# Antibody Fv designs against UPF0342 protein BR63_02195

Target, from Clostridia: MVYDKAHELAKALRFSPEYRQFKEAKEKISRNPESQKILEDFHKKQLEIQTMQMLGKEIPPEKMREYEKMSEILNYHPSVREFLQAEYKIAQMFADIQKILAEALDLELPKNE

Starting Fv, numbered sequentially along each chain: VH: QVQLQESGPGLVAPSQSLSITCTVSGFSLIVNSVNWVRQPPGKGLEWLGMIFWNGNTGYNSALKSRLSISKDNSKSQVFLKMNSLHTDDTARYYCARLLLSELRYWGQGTTLTVSS VL: DIVLTQSPASLSASVGETVTITCRASGNINNYLAWYQQKQGKSPQLLVYYASNLADGVPSRFSGSGSGTQYSLKINSLQPEDFGSYYCQHHNSFSRTFGGGTKLEIK

Predicted starting complex, target first:
């Protein structure tokens, strides 16, 4: 059954090194309210810019300057930087899985993050 | 200290594919964007494309069908791939860090020669 | 797609002279225009961004100006280290384009 294989894949993901690293990085963030706030603010700015990119809109230079200033602050918050790296790895895994499925069914997926 | 260093094959035959690696240090690819620029011998600069921190890409429209830019954040590496090489692709290839909307840090570049 | 036309393509000048390089855009680029310097055998270096702002460490003898479709880089009192190639560059959120370049040579 297709859904039995889907549950097997979910278990494999749950025991993956990528998920383990993500969980560990998330736990480090959870111990520090300052780091949580910095992550939340950074995610909000990232989402704002990503939405503009998806809509094909020009990103105002002021928004890019704000983002870049926030990204420099991460030099002083390695736990946030580590979490973002782990988060990206999980997103890459999902994108790779989607590509495998699309190729198996001869489907074309729109490019995503 | 911010550094970028390109490495590639040096010499490639026409019709084959190019793969150049940009290895960076002193900044993180998770939150920074990197651009590729080339310069044919004795000629001007040509922007090739970029990869954003989130993995989104932009390409020079004239070359888009032959280009692919990707990265590995944990290895601090950005990859430029170009297919169907011509002798006109002979150039010095640079990677550069985008900061405050400009290319403020550049690698030394690596030379690619496309010849039989 | 914006096209940048630089002029002159080459320029000869003596140390101590003042020179101006121009960059014309095919459409309004709203001051999103930078100037890069490339010395022989070296990587390009940012000189000016947003039409008129000097990058860190750039001598005050360099200045950028312009708006709309017409932009200029001025170099007062040329020094020996100023000889090389100069490129204007425009960007938007998704792409960048360079002008054809101006080679500045010692006369």
């Amino acid at each position: 059954m297709v859904y039995d294989k889907a549950h097997e894949l979910a278990k494999a993901l749950r025991f993956s090194p990528e998920y383990r690293q993500f969980k560990e990085a998330k736990e480090k963030i959870s111990r520090n309210p300052e780091s949580q706030k910095i992550l939340e603010d950074f995610h909000k700015k990232q989402l704002e810019i990503q939405t503009m990119q998806m809509l094909g809109k020009e990103i105002p230079p002021e928004k890019m300057r704000e983002y870049e200033k926030m990204s420099e602050i991460l030099n002083y918050h390695p736990s946030v930087r580590e979490f973002l790296q782990a988060e990206y790895k999980i997103a890459q895994m999902f994108a790779d899985i989607q590509k495998i499925l699309a190729e198996a069914l001869d489907l074309e997926l729109p490019k995503n993050e | 200290q911010v550094q970028l260093q390109e490495s590639g094959p040096g010499l490639v035959a026409p019709s084959q594919s190019l793969s150049i690696t940009c290895t960076v240090s002193g900044f993180s690819l998770i939150v920074n964007s990197v651009n590729w620029v080339r310069q044919p011998p004795g000629k001007g600069l040509e922007w090739l494309g970029m990869i954003f921190w989130n993995g989104n890409t932009g390409y020079n429209s004239a070359l888009k069908s032959r280009l692919s830019i990707s990265k590995d954040n944990s290895k601090s590496q950005v990859f430029l791939k170009m297919n169907s090489l011509h002798t006109d692709d002979t150039a010095r290839y640079y990677c550069a860090r985008l900061l405050l909307s400009e290319l403020r840090y550049w690698g030394q570049g690596t030379t690619l020669t496309v010849s039989s | 797609d914006i096209v940048l036309t630089q002029s002159p393509a080459s320029l000869s000048a003596s140390v101590g002279e003042t020179v101006t390089i121009t960059c014309r855009a095919s459409g309004n680029i709203n001051n999103y225009l930078a100037w890069y310097q490339q010395k022989q055998g070296k990587s390009p270096q940012l000189l000016v961004y947003y039409a008129s702002n000097l990058a860190d460490g750039v001598p005050s003898r360099f200045s950028g100006s312009g708006s709309g479709t017409q932009y200029s880089l001025k170099i007062n009192s040329l020094q020996p280290e100023d000889f090389g190639s100069y490129y204007c560059q425009h960007h938007n959120s998704f792409s960048r384009t360079f002008g054809g370049g101006t080679k500045l040579e010692i006369k």

All binding outcomes here are predicted from modeled target–binder complexes, not measured.

## VH S28R + I30T + G55R

With VH S28R + I30T + G55R, the design comes out behind in the prediction. In the parent sequence, VH I30 rests against target L84, Q85 and Y88, while VH S28 grazes target R81. Threonine offers less hydrophobic surface and arginine could repel R81, but without a reliable pose these remain inferences.

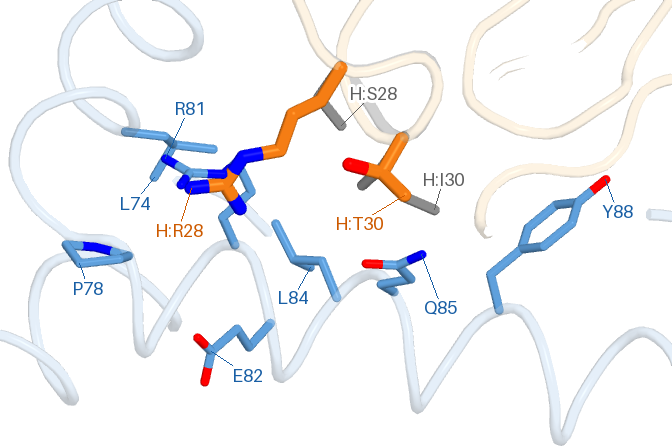
VH I30T and S28R near target R81, L84 and Y88, with old side chains gray, new ones orange and target residues blue. Throughout, dashed lines are the polar contacts of just the one model drawn; only those that persist from model to model count as bonds in the text.

## VH F52Y + G55D + VL Y32H

VH F52Y + G55D + VL Y32H comes out about level and is not kept. Originally, VH F52 meets target Q53, VH G55 skims target Y88 and VL Y32 lies against target P61. Two swaps preserve aromatic rings, which may limit disruption, though the new contacts are uncertain.

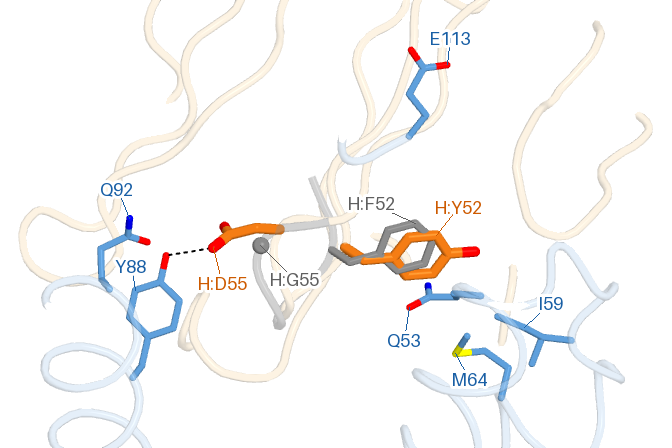
VH F52Y and G55D with target Q53 and Y88.

## VH I30N + R97K + VL Y32D

The prediction puts VH I30N + R97K + VL Y32D behind. Polar side chains replace those packing against target L84 and P61, and lysine may not reproduce the salt bridge from VH R97 to target E72. No dependable pose separates these possibilities.

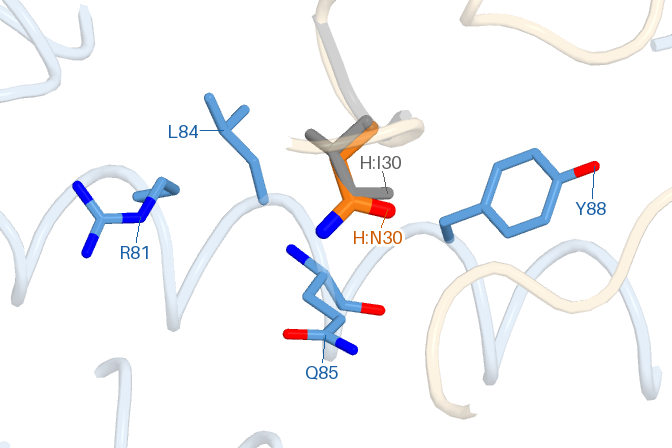
VH I30N beside target L84, Q85 and Y88.

## VH S28R + N56D

VH S28R + N56D also comes out behind, with its pose unresolved. The original residues only brush target R81 and Q53, respectively, so lost packing explains little. Repulsion between VH R28 and target R81 is again plausible.

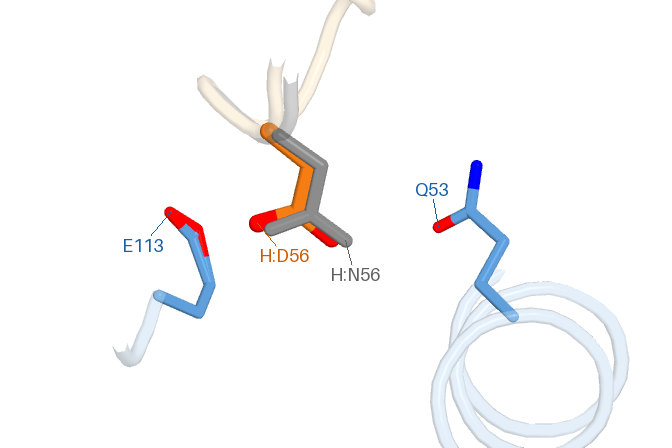
VH N56D with target Q53 and E113.

## VH I30R + L100E + S101T

Combining VH I30R + L100E + S101T leaves the design behind in the prediction. VH L100 normally lies against target R65 and E68, and VH S101 makes only glancing contact. Charges at VH 30 and 100 may suit these packing sites poorly, although no trustworthy pose emerges.

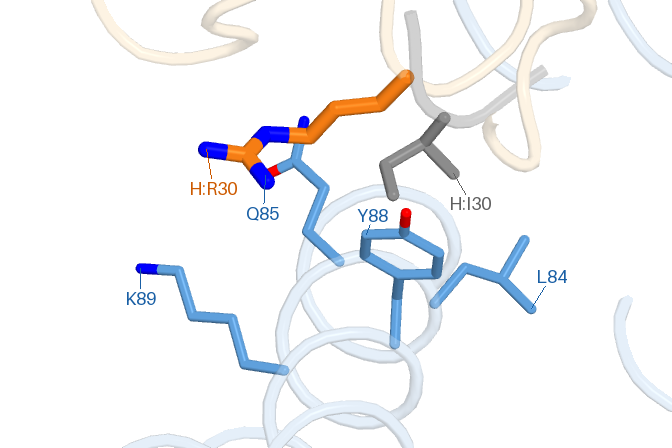
VH I30R near target L84, Y88 and K89.

## VH S28E + N56D + L99S + VL N92L

VH S28E + N56D + L99S + VL N92L comes out far ahead in the prediction and becomes the parent sequence. Three marginal VH contacts give way to firmer ones: E28 packs against the oppositely charged target R81, D56 hydrogen-bonds to target N112, and S99 hydrogen-bonds to target E68. VL L92 retains the contact with target E58, and VH W53 gains a hydrogen bond to target Q50.

Better polar pairing probably helps, but no swap is isolated. VH N56D has now appeared in both a losing and a winning design.

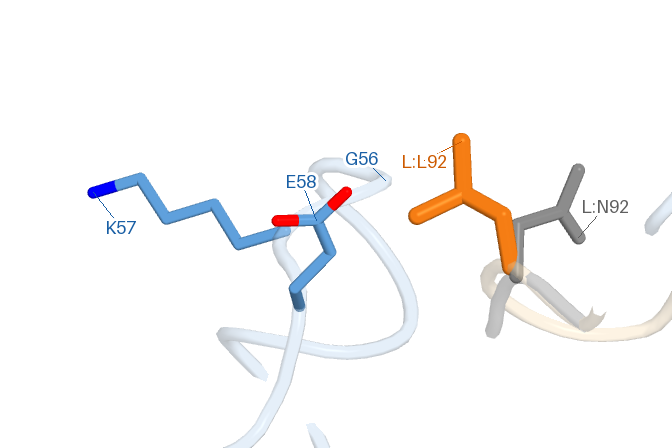
VL N92L beside target G56, K57 and E58.

## VH V31T + S99G

After VH V31T + S99G, the design falls far behind, and its pose is uncertain. Threonine puts a hydroxyl where VH V31 packs against target F42 and S71. Glycine removes the VH S99 hydroxyl that bonds to target E68. Either could be costly.

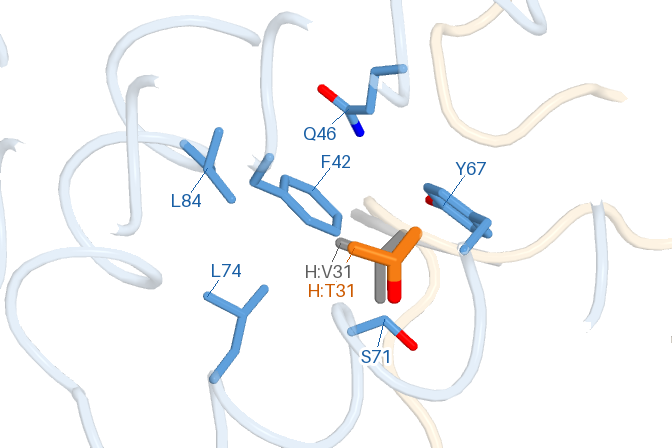
VH V31T among target F42, Y67, S71 and L74.

## VH I30V + VL L92I + R96Y

VH I30V + VL L92I + R96Y comes out ahead and is carried forward. VH V30 keeps isoleucine's contacts with target L84, Q85 and Y88, suggesting that a smaller branched hydrophobe suffices. VL I92 reaches target G56 as well as E58, while neither residue at VL 96 touches the target consistently.

Elsewhere, hydrogen bonds form from VH E28 to target Q85 and from VL Y49 to target R65, though VL N30 loses one to target E58. The gain may be partly indirect.

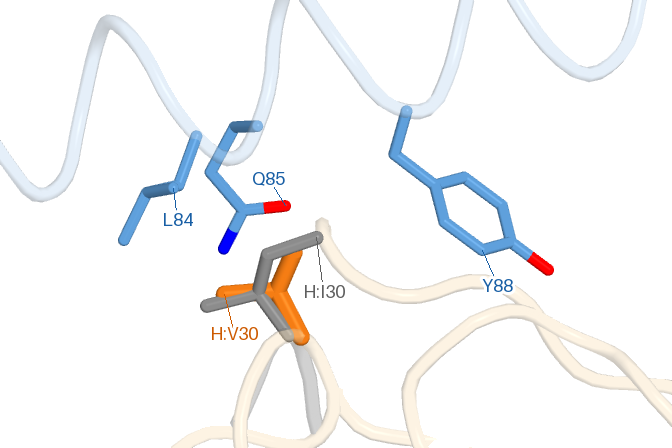
VH I30V against target L84, Q85 and Y88.

## VH L100F + S101L + VL Y49T + F94V

Predicted binding falls far behind with VH L100F + S101L + VL Y49T + F94V. Leucine cannot make the hydrogen bond from VH S101 to the target I59 backbone, and phenylalanine adds bulk beside target R65. The VL swaps remove rings that meet target P61 and Q53. With no settled pose, the cause stays open.

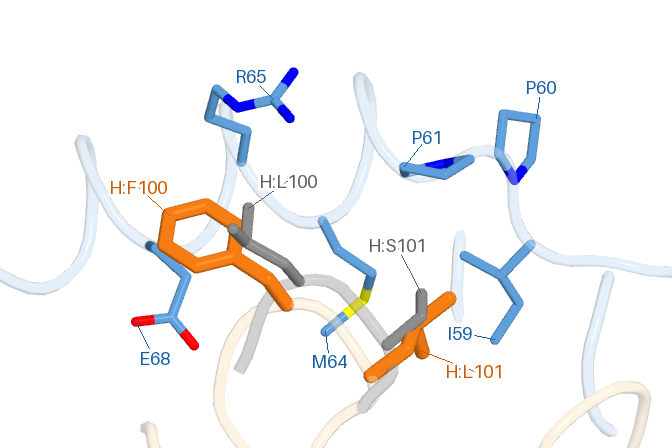
VH L100F and S101L near target I59, R65 and E68.

## VH G55S + VL I29V + S93R

VH G55S + VL I29V + S93R lands far behind and yields no reliable pose. The first two positions hardly engage the target, whereas VL S93 hydrogen-bonds to target Q53 and sits against target G56. Arginine may be too large there.

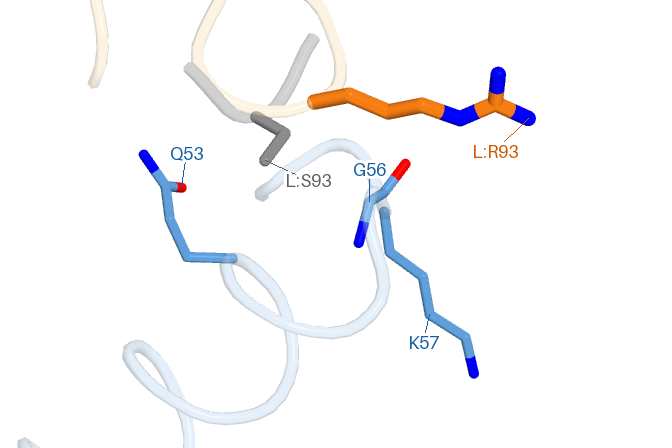
VL S93R beside target Q53, G56 and K57.

## VL S93H + F94G

For VL S93H + F94G, the prediction is again far behind. VL H93 still bonds to the target Q53 backbone, but its own backbone hydrogen bond disappears, and glycine loses the packing of VL F94 against Q53. VH F52 and W53 also lose contact with target Q50, suggesting that the disturbance spreads across both chains.

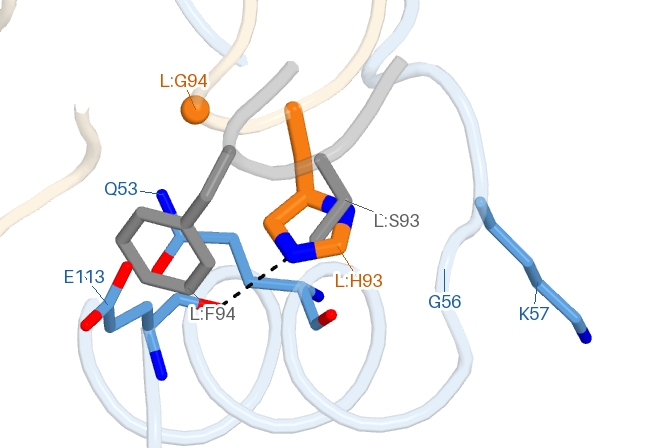
VL S93H and F94G with target Q53 and G56.

## VH V30M + VL I92L + S93R + F94I

The design carrying VH V30M + VL I92L + S93R + F94I comes out far behind, without a dependable pose. Methionine lengthens the side chain facing target L84 and Y88. Leucine at VL 92 was tolerated earlier, so suspicion falls more on methionine or on the two swaps beside target Q53.

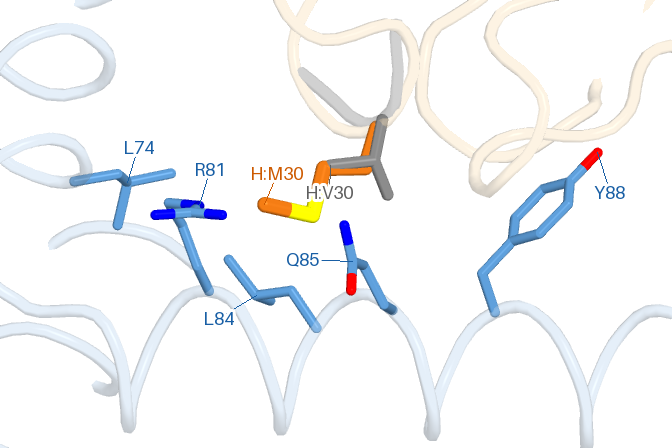
VH V30M near target L84, Q85 and Y88.

## VL I92R + S93G

VL I92R + S93G comes out ahead in the prediction and replaces the parent sequence. VL R92 keeps the contacts with target G56 and E58, adds K57, and forms a salt bridge with E58. VL G93 gives up serine's side-chain hydrogen bond but retains the backbone bond to target Q53. Charge pairing and a flexible neighbor plausibly work together, though neither is tested alone.

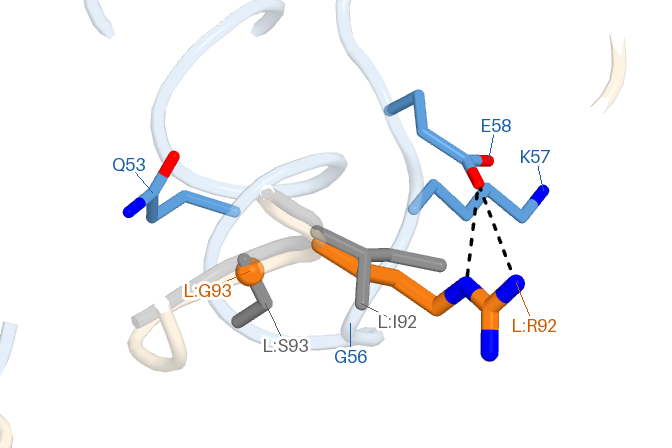
VL I92R and S93G with target Q53, G56, K57 and E58.

## VL Y50H + F94I

With VL Y50H + F94I, the design drops far behind. VL H50 meets target R65 instead of P61, and VL I94 has no lasting contact where phenylalanine touched target Q53. The backbone bond from VL G93 to Q53 also disappears, so the ring may help position this loop.

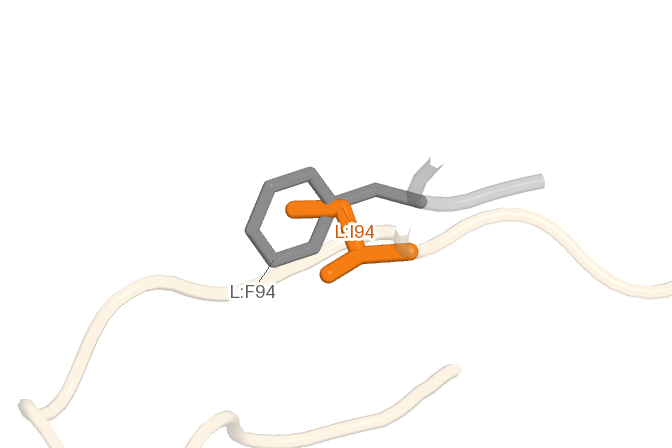
A close view of VL F94I.

## VH F52L + L100E + VL Y32N + H91N

VH F52L + L100E + VL Y32N + H91N comes out far behind in the prediction. It removes rings that meet target Q50 and Q53 (VH F52) and target E58 and P60 (VL Y32), and puts a charge where VH L100 touches target M64 and R65. VL H91 has little contact to lose. Poorer packing is plausible, but the pose is unresolved.

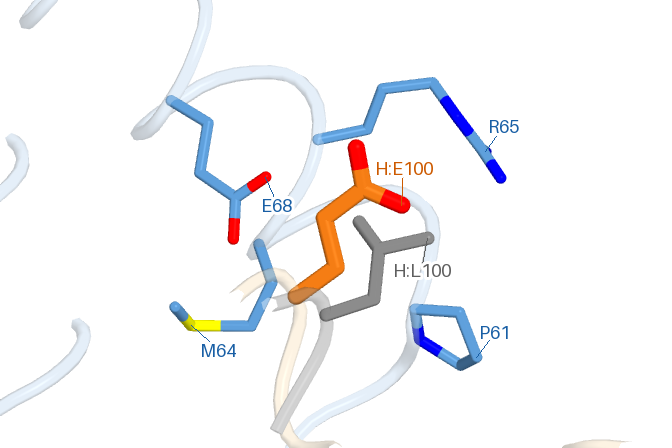
VH L100E near target M64, R65 and E68.

## What the predictions favor

The best design carries VH S28E + I30V + N56D + L99S and VL N92R + S93G + R96Y, and comes out far ahead of the start in the prediction.

Its sequence: VH: QVQLQESGPGLVAPSQSLSITCTVSGFELVVNSVNWVRQPPGKGLEWLGMIFWNGDTGYNSALKSRLSISKDNSKSQVFLKMNSLHTDDTARYYCARLSLSELRYWGQGTTLTVSS VL: DIVLTQSPASLSASVGETVTITCRASGNINNYLAWYQQKQGKSPQLLVYYASNLADGVPSRFSGSGSGTQYSLKINSLQPEDFGSYYCQHHRGFSYTFGGGTKLEIK

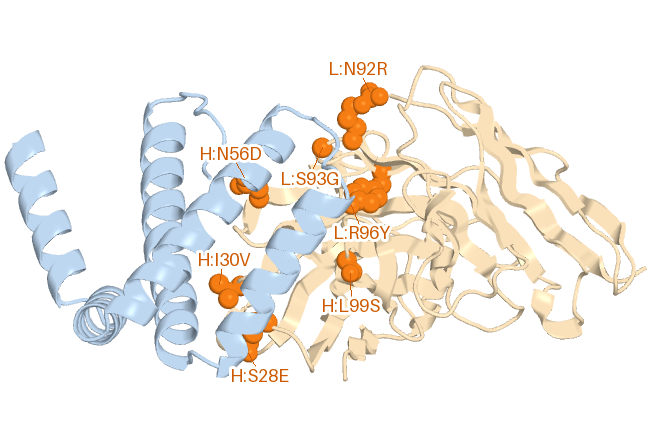
The final complex, with target pale blue, binder pale orange and changed side chains as orange spheres.

Along the target helices, the predictions favor compact hydrophobes: VH V30 against L84 and Y88, VH V31 against F42, and VH L100 against M64 and R65. Aromatic VH F52, VH W53 and VL F94 cover target Q46 to Q53, while VL tyrosines 32, 49 and 50 cover target P60 and P61.

Polar partners complete the fit: VH E28 for target R81 and Q85, VH S99 for target E68, and VL R92 for target E58, with a small residue at VL 93.

The predictions disfavor arginine at VH 28, polar or long side chains at VH 30, glutamate at VH 100, bulk at VL 93 and loss of the VL F94 ring. Because every design combines swaps, these preferences remain inferences.